# Mutating a minibinder against a DUF1579 protein

The starting design is a 63-residue minibinder that rests its second and third helices on the strands and loops of a DUF1579 domain-containing protein from Gemmatimonas phototrophica.

Target: MIATAALAVPLGGLLLGPQAYAQGAASRVSADRECVGRSAAGPTELSQYDFLVGDWDVTVTMPRSGGQPLVYQATWRNCWIANGYVLMQEWRDPYSTGIELRSFNPETRTWDGHNLYVPTPGAWYVNESVRAGDNMVVTTQSRAPDGAPIVKREIYFAIETRRFEIRTEVSLDGAITWRPGGYRLVATRRSPS

Starting design: MKFDIKEFKKEVKKEFGITLPFDDGVMFDLFFIIALAQDNLSDEQKKRFDEKIDELLEYLKNR

Folding the sequences together gives this model.
Amino acid sequence: MIATAALAVPLGGLLLGPQAYAQGAASRVSADRECVGRSAAGPTELSQYDFLVGDWDVTVTMPRSGGQPLVYQATWRNCWIANGYVLMQEWRDPYSTGIELRSFNPETRTWDGHNLYVPTPGAWYVNESVRAGDNMVVTTQSRAPDGAPIVKREIYFAIETRRFEIRTEVSLDGAITWRPGGYRLVATRRSPS
Amino acid sequence: MKFDIKEFKKEVKKEFGITLPFDDGVMFDLFFIIALAQDNLSDEQKKRFDEKIDELLEYLKNR
């Protein structure tokens, strides 16, 4: 048990009466949520996702075997939160809205990802990601419709200041061989308005 | 007239042998499932499957 709240009223701050606490806390909480910067004190690997920070206009393509591909637009915003240690992603497309949180684990030297999309039943999904050369690779353990284990990966590649791409792959044999996954996308950094 | 996701999933299972794993789905996971499921379909079934998936996509867009 603990710290004692100081009763004494200090200095010229007499206006810090009973309402000062509520206004200070409410102001910090109710202010527009602005991105913070990446932590300078954190692991250097936090910089691996620097390219992703900001607002993106995204074109998603799902190839179709029987006709024209499905093509649609999405928006994607990525911000550092939690004192610059967590990357928060906000995604919106015509079918869903979701978030993802990514944090770097210095013991495994991998990123842990947790995502939730709505209006789903509220299930959180997990993934891992690592830097691979100039790319980021996000890996998810999953199951095929028949229940067999599969590994999915999303490969962020062709990464430039204002543009990157994702391609997807899936493995049916424990990440030994890979075949094309179910979609690709191109992200273009939104111009400042 | 109204889209019923549970009956839709039953129809897909009956006609194509494919189990869609969730009612509302994360689009990205759905795409992987669709890509894998087509491996076992005839060319004729693929066309009908694409039509059924278009119904699902329209439902997801309007929910």

Helix 2 sets binder F28, F31 and F32 against the target's strands and Y183, while helix 3 reaches target R64 and Y95. All structures and binding outcomes here are computational predictions, with no measurement behind them. Each mutant is built from and compared with the reference, the best design so far.

## D50E

Binder D50, in helix 3, lies against target R64 and hydrogen-bonds with R64 and G66. What does a longer acid do?

The mutant matches the reference in silico and is set aside. E50 stays against R64 and bonds to target S65 and G66, apparently an even exchange.

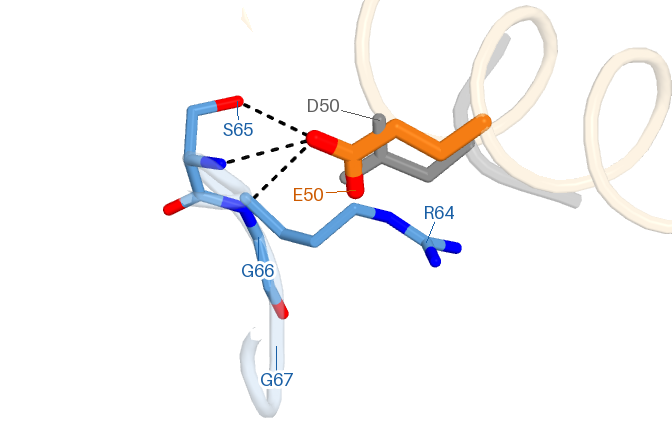
D50E beside target R64, S65 and G66, with the old side chain gray, the new one orange and target residues blue. Each close-up shows one of several predicted models, with close polar atoms joined by dashes; the description keeps to bonds found in a majority of the models.

## D50W

What if the same aspartate, beside the target's R64 loop, becomes tryptophan?

D50W outperforms the reference in silico and replaces it. W50 packs against R64 and bonds to the backbone of target S65, while binder K46 gains a bond to S65. The broad ring probably covers this loop better than a small acid.

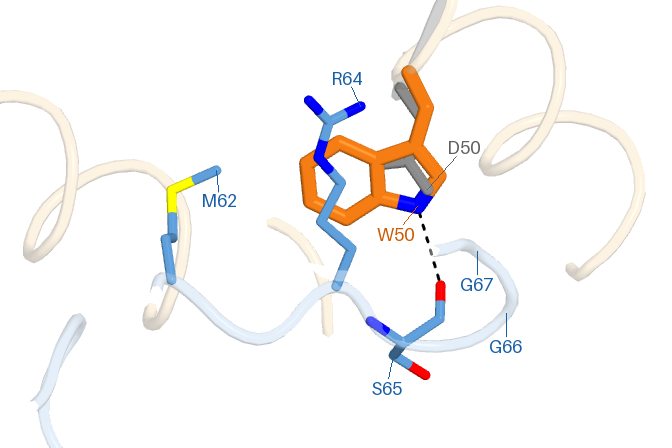
D50W with target M62, R64 and S65.

## F31T

Binder F31 nestles among target M62, L70, Y72, G182 and Y183. How does a small polar threonine fare there?

In silico, it underperforms. T31 reaches only target K152 and G182, probably leaving the hydrophobic pocket underfilled.

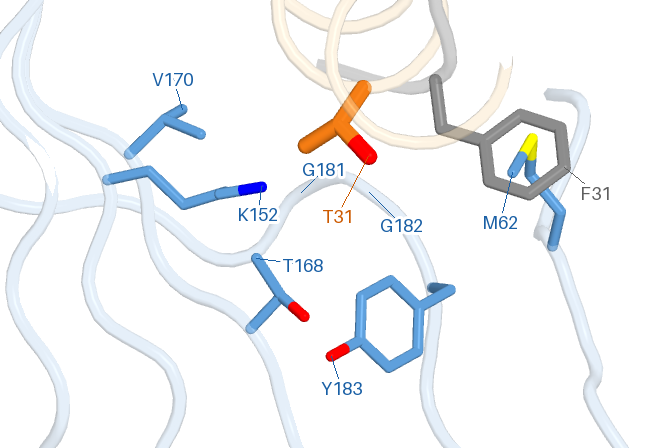
F31T with target M62, K152, G182 and Y183.

## F31Y

Tyrosine keeps the ring that binder F31 holds against target M62, L70 and Y72. What does its hydroxyl change?

This mutant underperforms in silico. Y31 bonds to Y72 but loses L70, and binder V26 and F28 also lose packing. Accommodating the hydroxyl may disturb the neighboring fit.

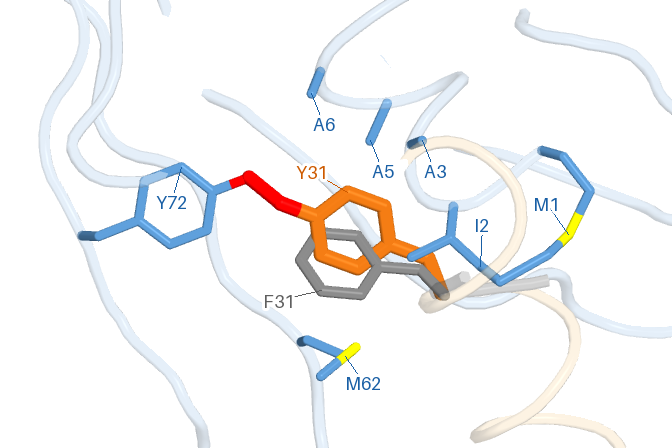
F31Y with target M62 and Y72.

## F31V/K61M

Binder F31 fills the pocket by target Y72, and binder K61 leans on target P94 and Y95. What happens with valine and methionine in their places?

The pair underperforms by a wide margin in silico. V31 touches only target K152 and G182, M61 keeps only Y95, and the binder shifts, breaking its salt bridge to K152. Losing the ring is a plausible cause, though K61M may contribute.

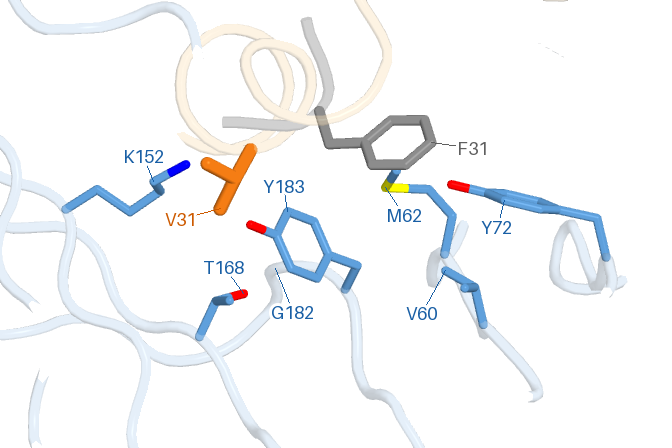
F31V with target M62, Y72, K152 and G182.

## D29N/R63K

Binder D29 forms that salt bridge with target K152. Binder R63, the terminal residue, bonds to the backbone of target Y95 and rests on P119. How do two conservative mutations compare?

Together they underperform in silico. N29 keeps a hydrogen bond to K152 without the charge pairing, and K63 keeps P119 but loses the Y95 bond. Either loss could matter.

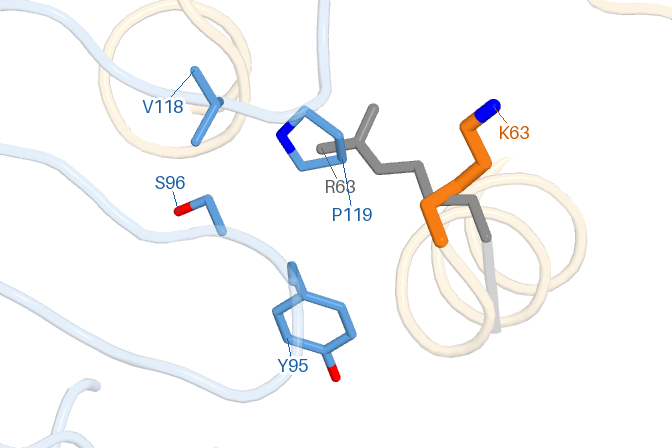
R63K with target Y95 and P119.

## D29V

What if valine replaces binder D29, the partner of target K152?

In silico, the mutant underperforms heavily. V29 only grazes K152, and binder R63 loses its bond to target Y95. Leaving the lysine without its acidic partner is the likely cost.

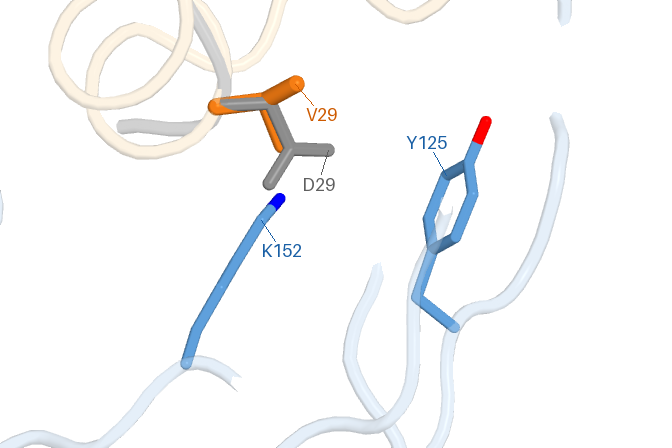
D29V with target Y125 and K152.

## K61R

Binder K61 lies along target P94 and Y95. Does arginine make a difference?

The two are level in silico, so the lysine stays. R61 keeps both contacts and adds a hydrogen bond to Y95, with no evident benefit.

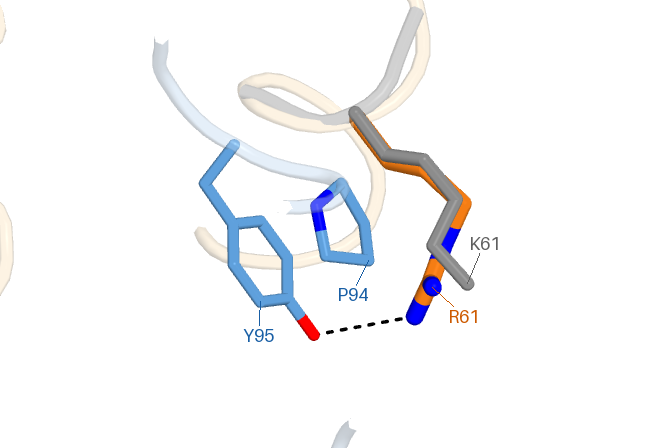
K61R with target P94 and Y95.

## D24E/F32L

Binder D24, in a loop, skims target P119, whereas binder F32 packs against target K152, T168, V170, G181 and Y183. What follows from lengthening one and shrinking the other?

The double mutant underperforms in silico. E24 stays peripheral, brushing target T120, and L32 contacts only target I150 and V170. The reduced packing is the likelier explanation, although neither mutation is tested alone.

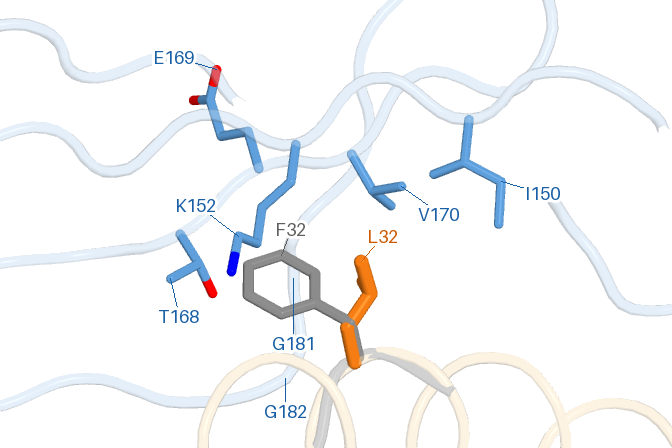
F32L with target I150, K152, T168 and V170.

## K46H

Binder K46, in helix 3, both touches and hydrogen-bonds to target S65. How does histidine compare?

K46H underperforms the reference in silico. H46 hardly meets S65, and binder W50 loses its own bond to that residue. Lysine's reach may help hold the loop in place.

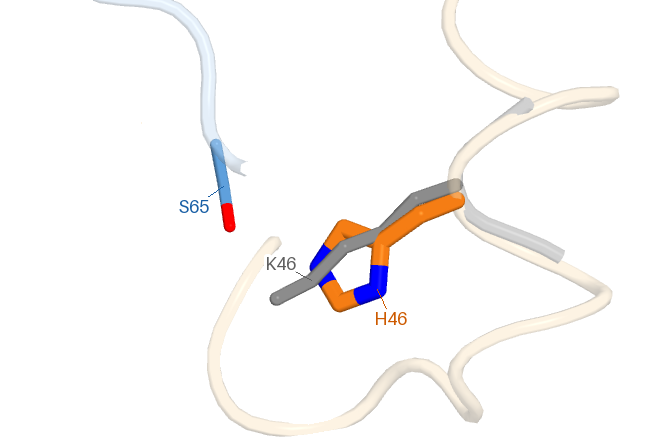
K46H with target S65.

## T19E/M27V

Binder T19, in a loop, touches target P145, and binder M27, in helix 2, touches target Y95. What do glutamate and valine bring?

This pair outperforms in silico and becomes the reference, carrying D50W along. E19 and V27 keep the same partners, and binder F28 loses target Y117, so the contacts do not explain the gain.

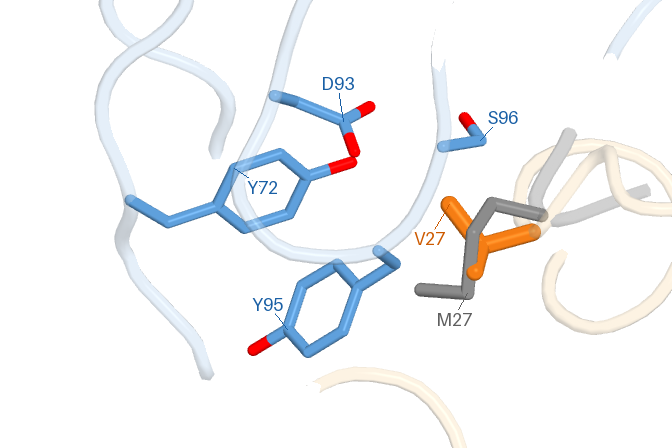
M27V with target Y72, D93, Y95 and S96.

## W50D/R63L

In this reference, binder W50 covers target M62 and R64 and bonds to the S65 backbone, while binder R63 holds target Y95 and P119. What happens when aspartate returns alongside a terminal leucine?

The mutant underperforms severely in silico. D50 makes a salt bridge with R64 and bonds to the loop's backbone, but gives up M62. L63 keeps P119 without the Y95 bond. The extra polar contacts apparently cannot offset the combined losses.

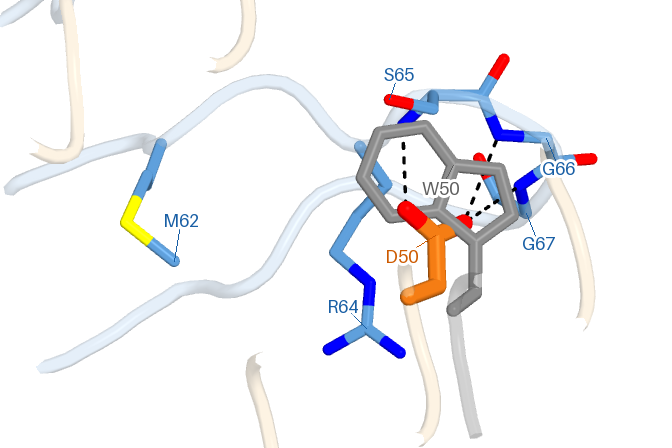
W50D with target M62, R64, S65, G66 and G67.

## W50Q

How does glutamine serve where binder W50 meets target M62, R64 and S65?

In silico, it underperforms by a large margin. Q50 retains only R64, and binder K46 loses its bond to S65. With the acids tried earlier, this suggests that the ring's broad surface is what counts.

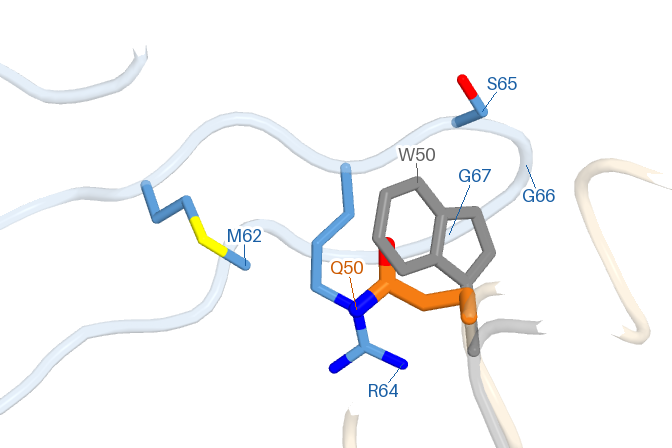
W50Q with target M62, R64 and S65.

## E19T/V27I

Binder E19 sits against target P145, and binder V27 against target Y95. What comes of restoring threonine and adding a carbon to the valine?

The result is a tie in silico, and the reference stands. T19 and I27 keep the same partners. Glutamate therefore seems dispensable, hinting that the earlier gain came from a branched side chain at 27.

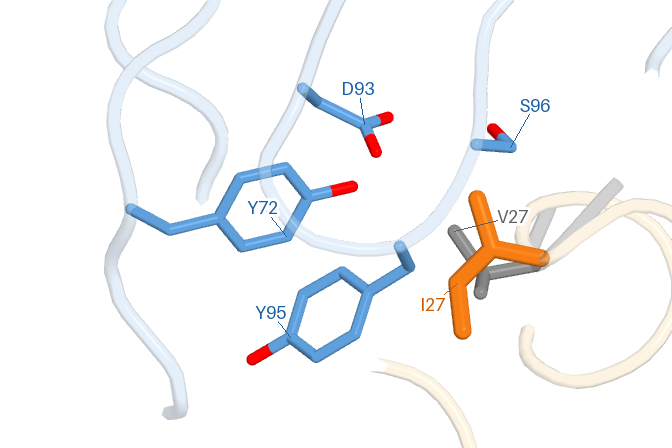
V27I with target Y72, D93, Y95 and S96.

## K46L/R63I

Binder K46 hydrogen-bonds to target S65, and binder R63 to the backbone of target Y95. What if both become hydrophobic?

The combination underperforms in silico. L46 still touches S65 and I63 touches target P119, but both bonds disappear. Packing alone seems insufficient at one or both sites.

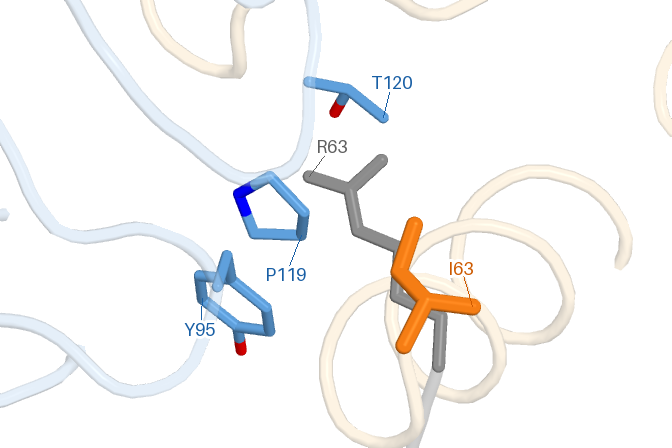
R63I with target Y95, P119 and T120.

## F32T/A35K

Binder F32 spans target K152, T168, V170, G181 and Y183, while nearby binder A35 just brushes target P180, G181 and G182. How do threonine and lysine fare?

They underperform sharply in silico. T32 touches only target P145, K35 finds no lasting partner, and binder L36 loses V170. The missing ring probably hurts, though the lysine may also fit poorly.

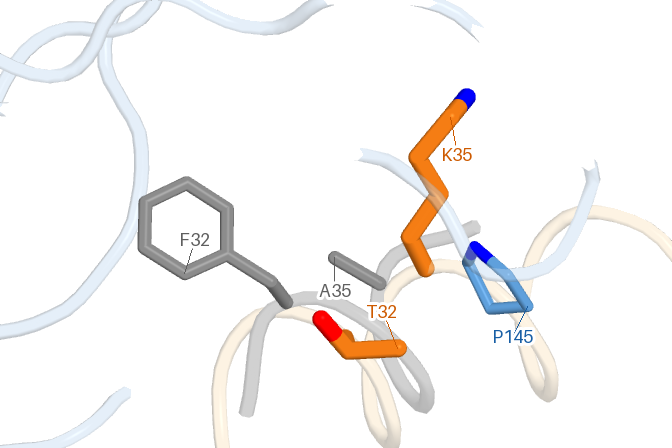
F32T/A35K near target P145, with the old binder overlaid on the new pose.

## R63K

Binder R63 rests on target P119 and bonds to the backbone of target Y95. What does lysine do as the only mutation?

It underperforms in silico despite preserving the charge. K63 keeps P119 but loses the backbone bond, as leucine and isoleucine do, and binder F32 loses target V170. Arginine's reach and bonding geometry seem to matter more than charge alone.

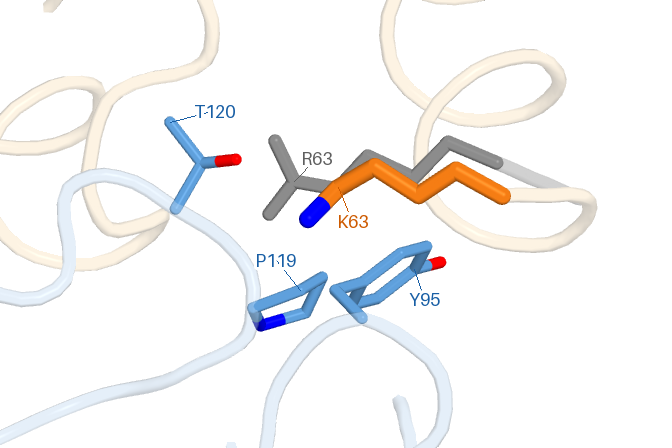
R63K with target Y95, P119 and T120.

## The resulting design

The best design overall carries T19E/M27V/D50W. It far outperforms the starting design in silico, with a confidently predicted interface.

Final design: MKFDIKEFKKEVKKEFGIELPFDDGVVFDLFFIIALAQDNLSDEQKKRFWEKIDELLEYLKNR

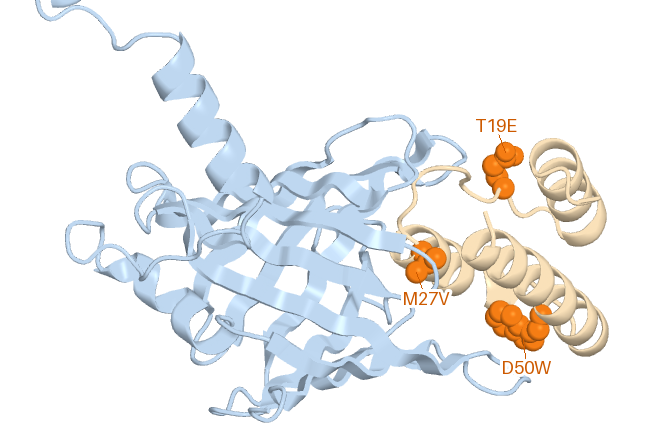
The final complex, with the target pale blue, the binder pale orange and side chains that differ from the start as orange spheres.

## What this target wants from a binder

The predictions favor an aromatic core on helix 2. Phenylalanine at binder position 31 fills the pocket of target M62, L70, Y72 and Y183, and even tyrosine does less well. Phenylalanine also appears preferred at 32, against target K152, T168 and V170, though its replacements come only in double mutants. Binder F28 adds packing on target W91 and Y183 but is never varied.

Around that core, the models favor aspartate at binder 29 for target K152, tryptophan at 50 over target M62 and R64, lysine at 46 for target S65, and arginine at 63 for the backbone of target Y95. Valine or isoleucine appears to suit binder 27, while 19 seems to accept threonine or glutamate, and 61 lysine or arginine.

The predictions argue against shrinking the aromatic side chains, removing the acid opposite target K152, or giving up the hydrogen bonds from binder 46 and 63. An added hydrogen bond alone is no assurance of better predicted binding, especially when it costs packing.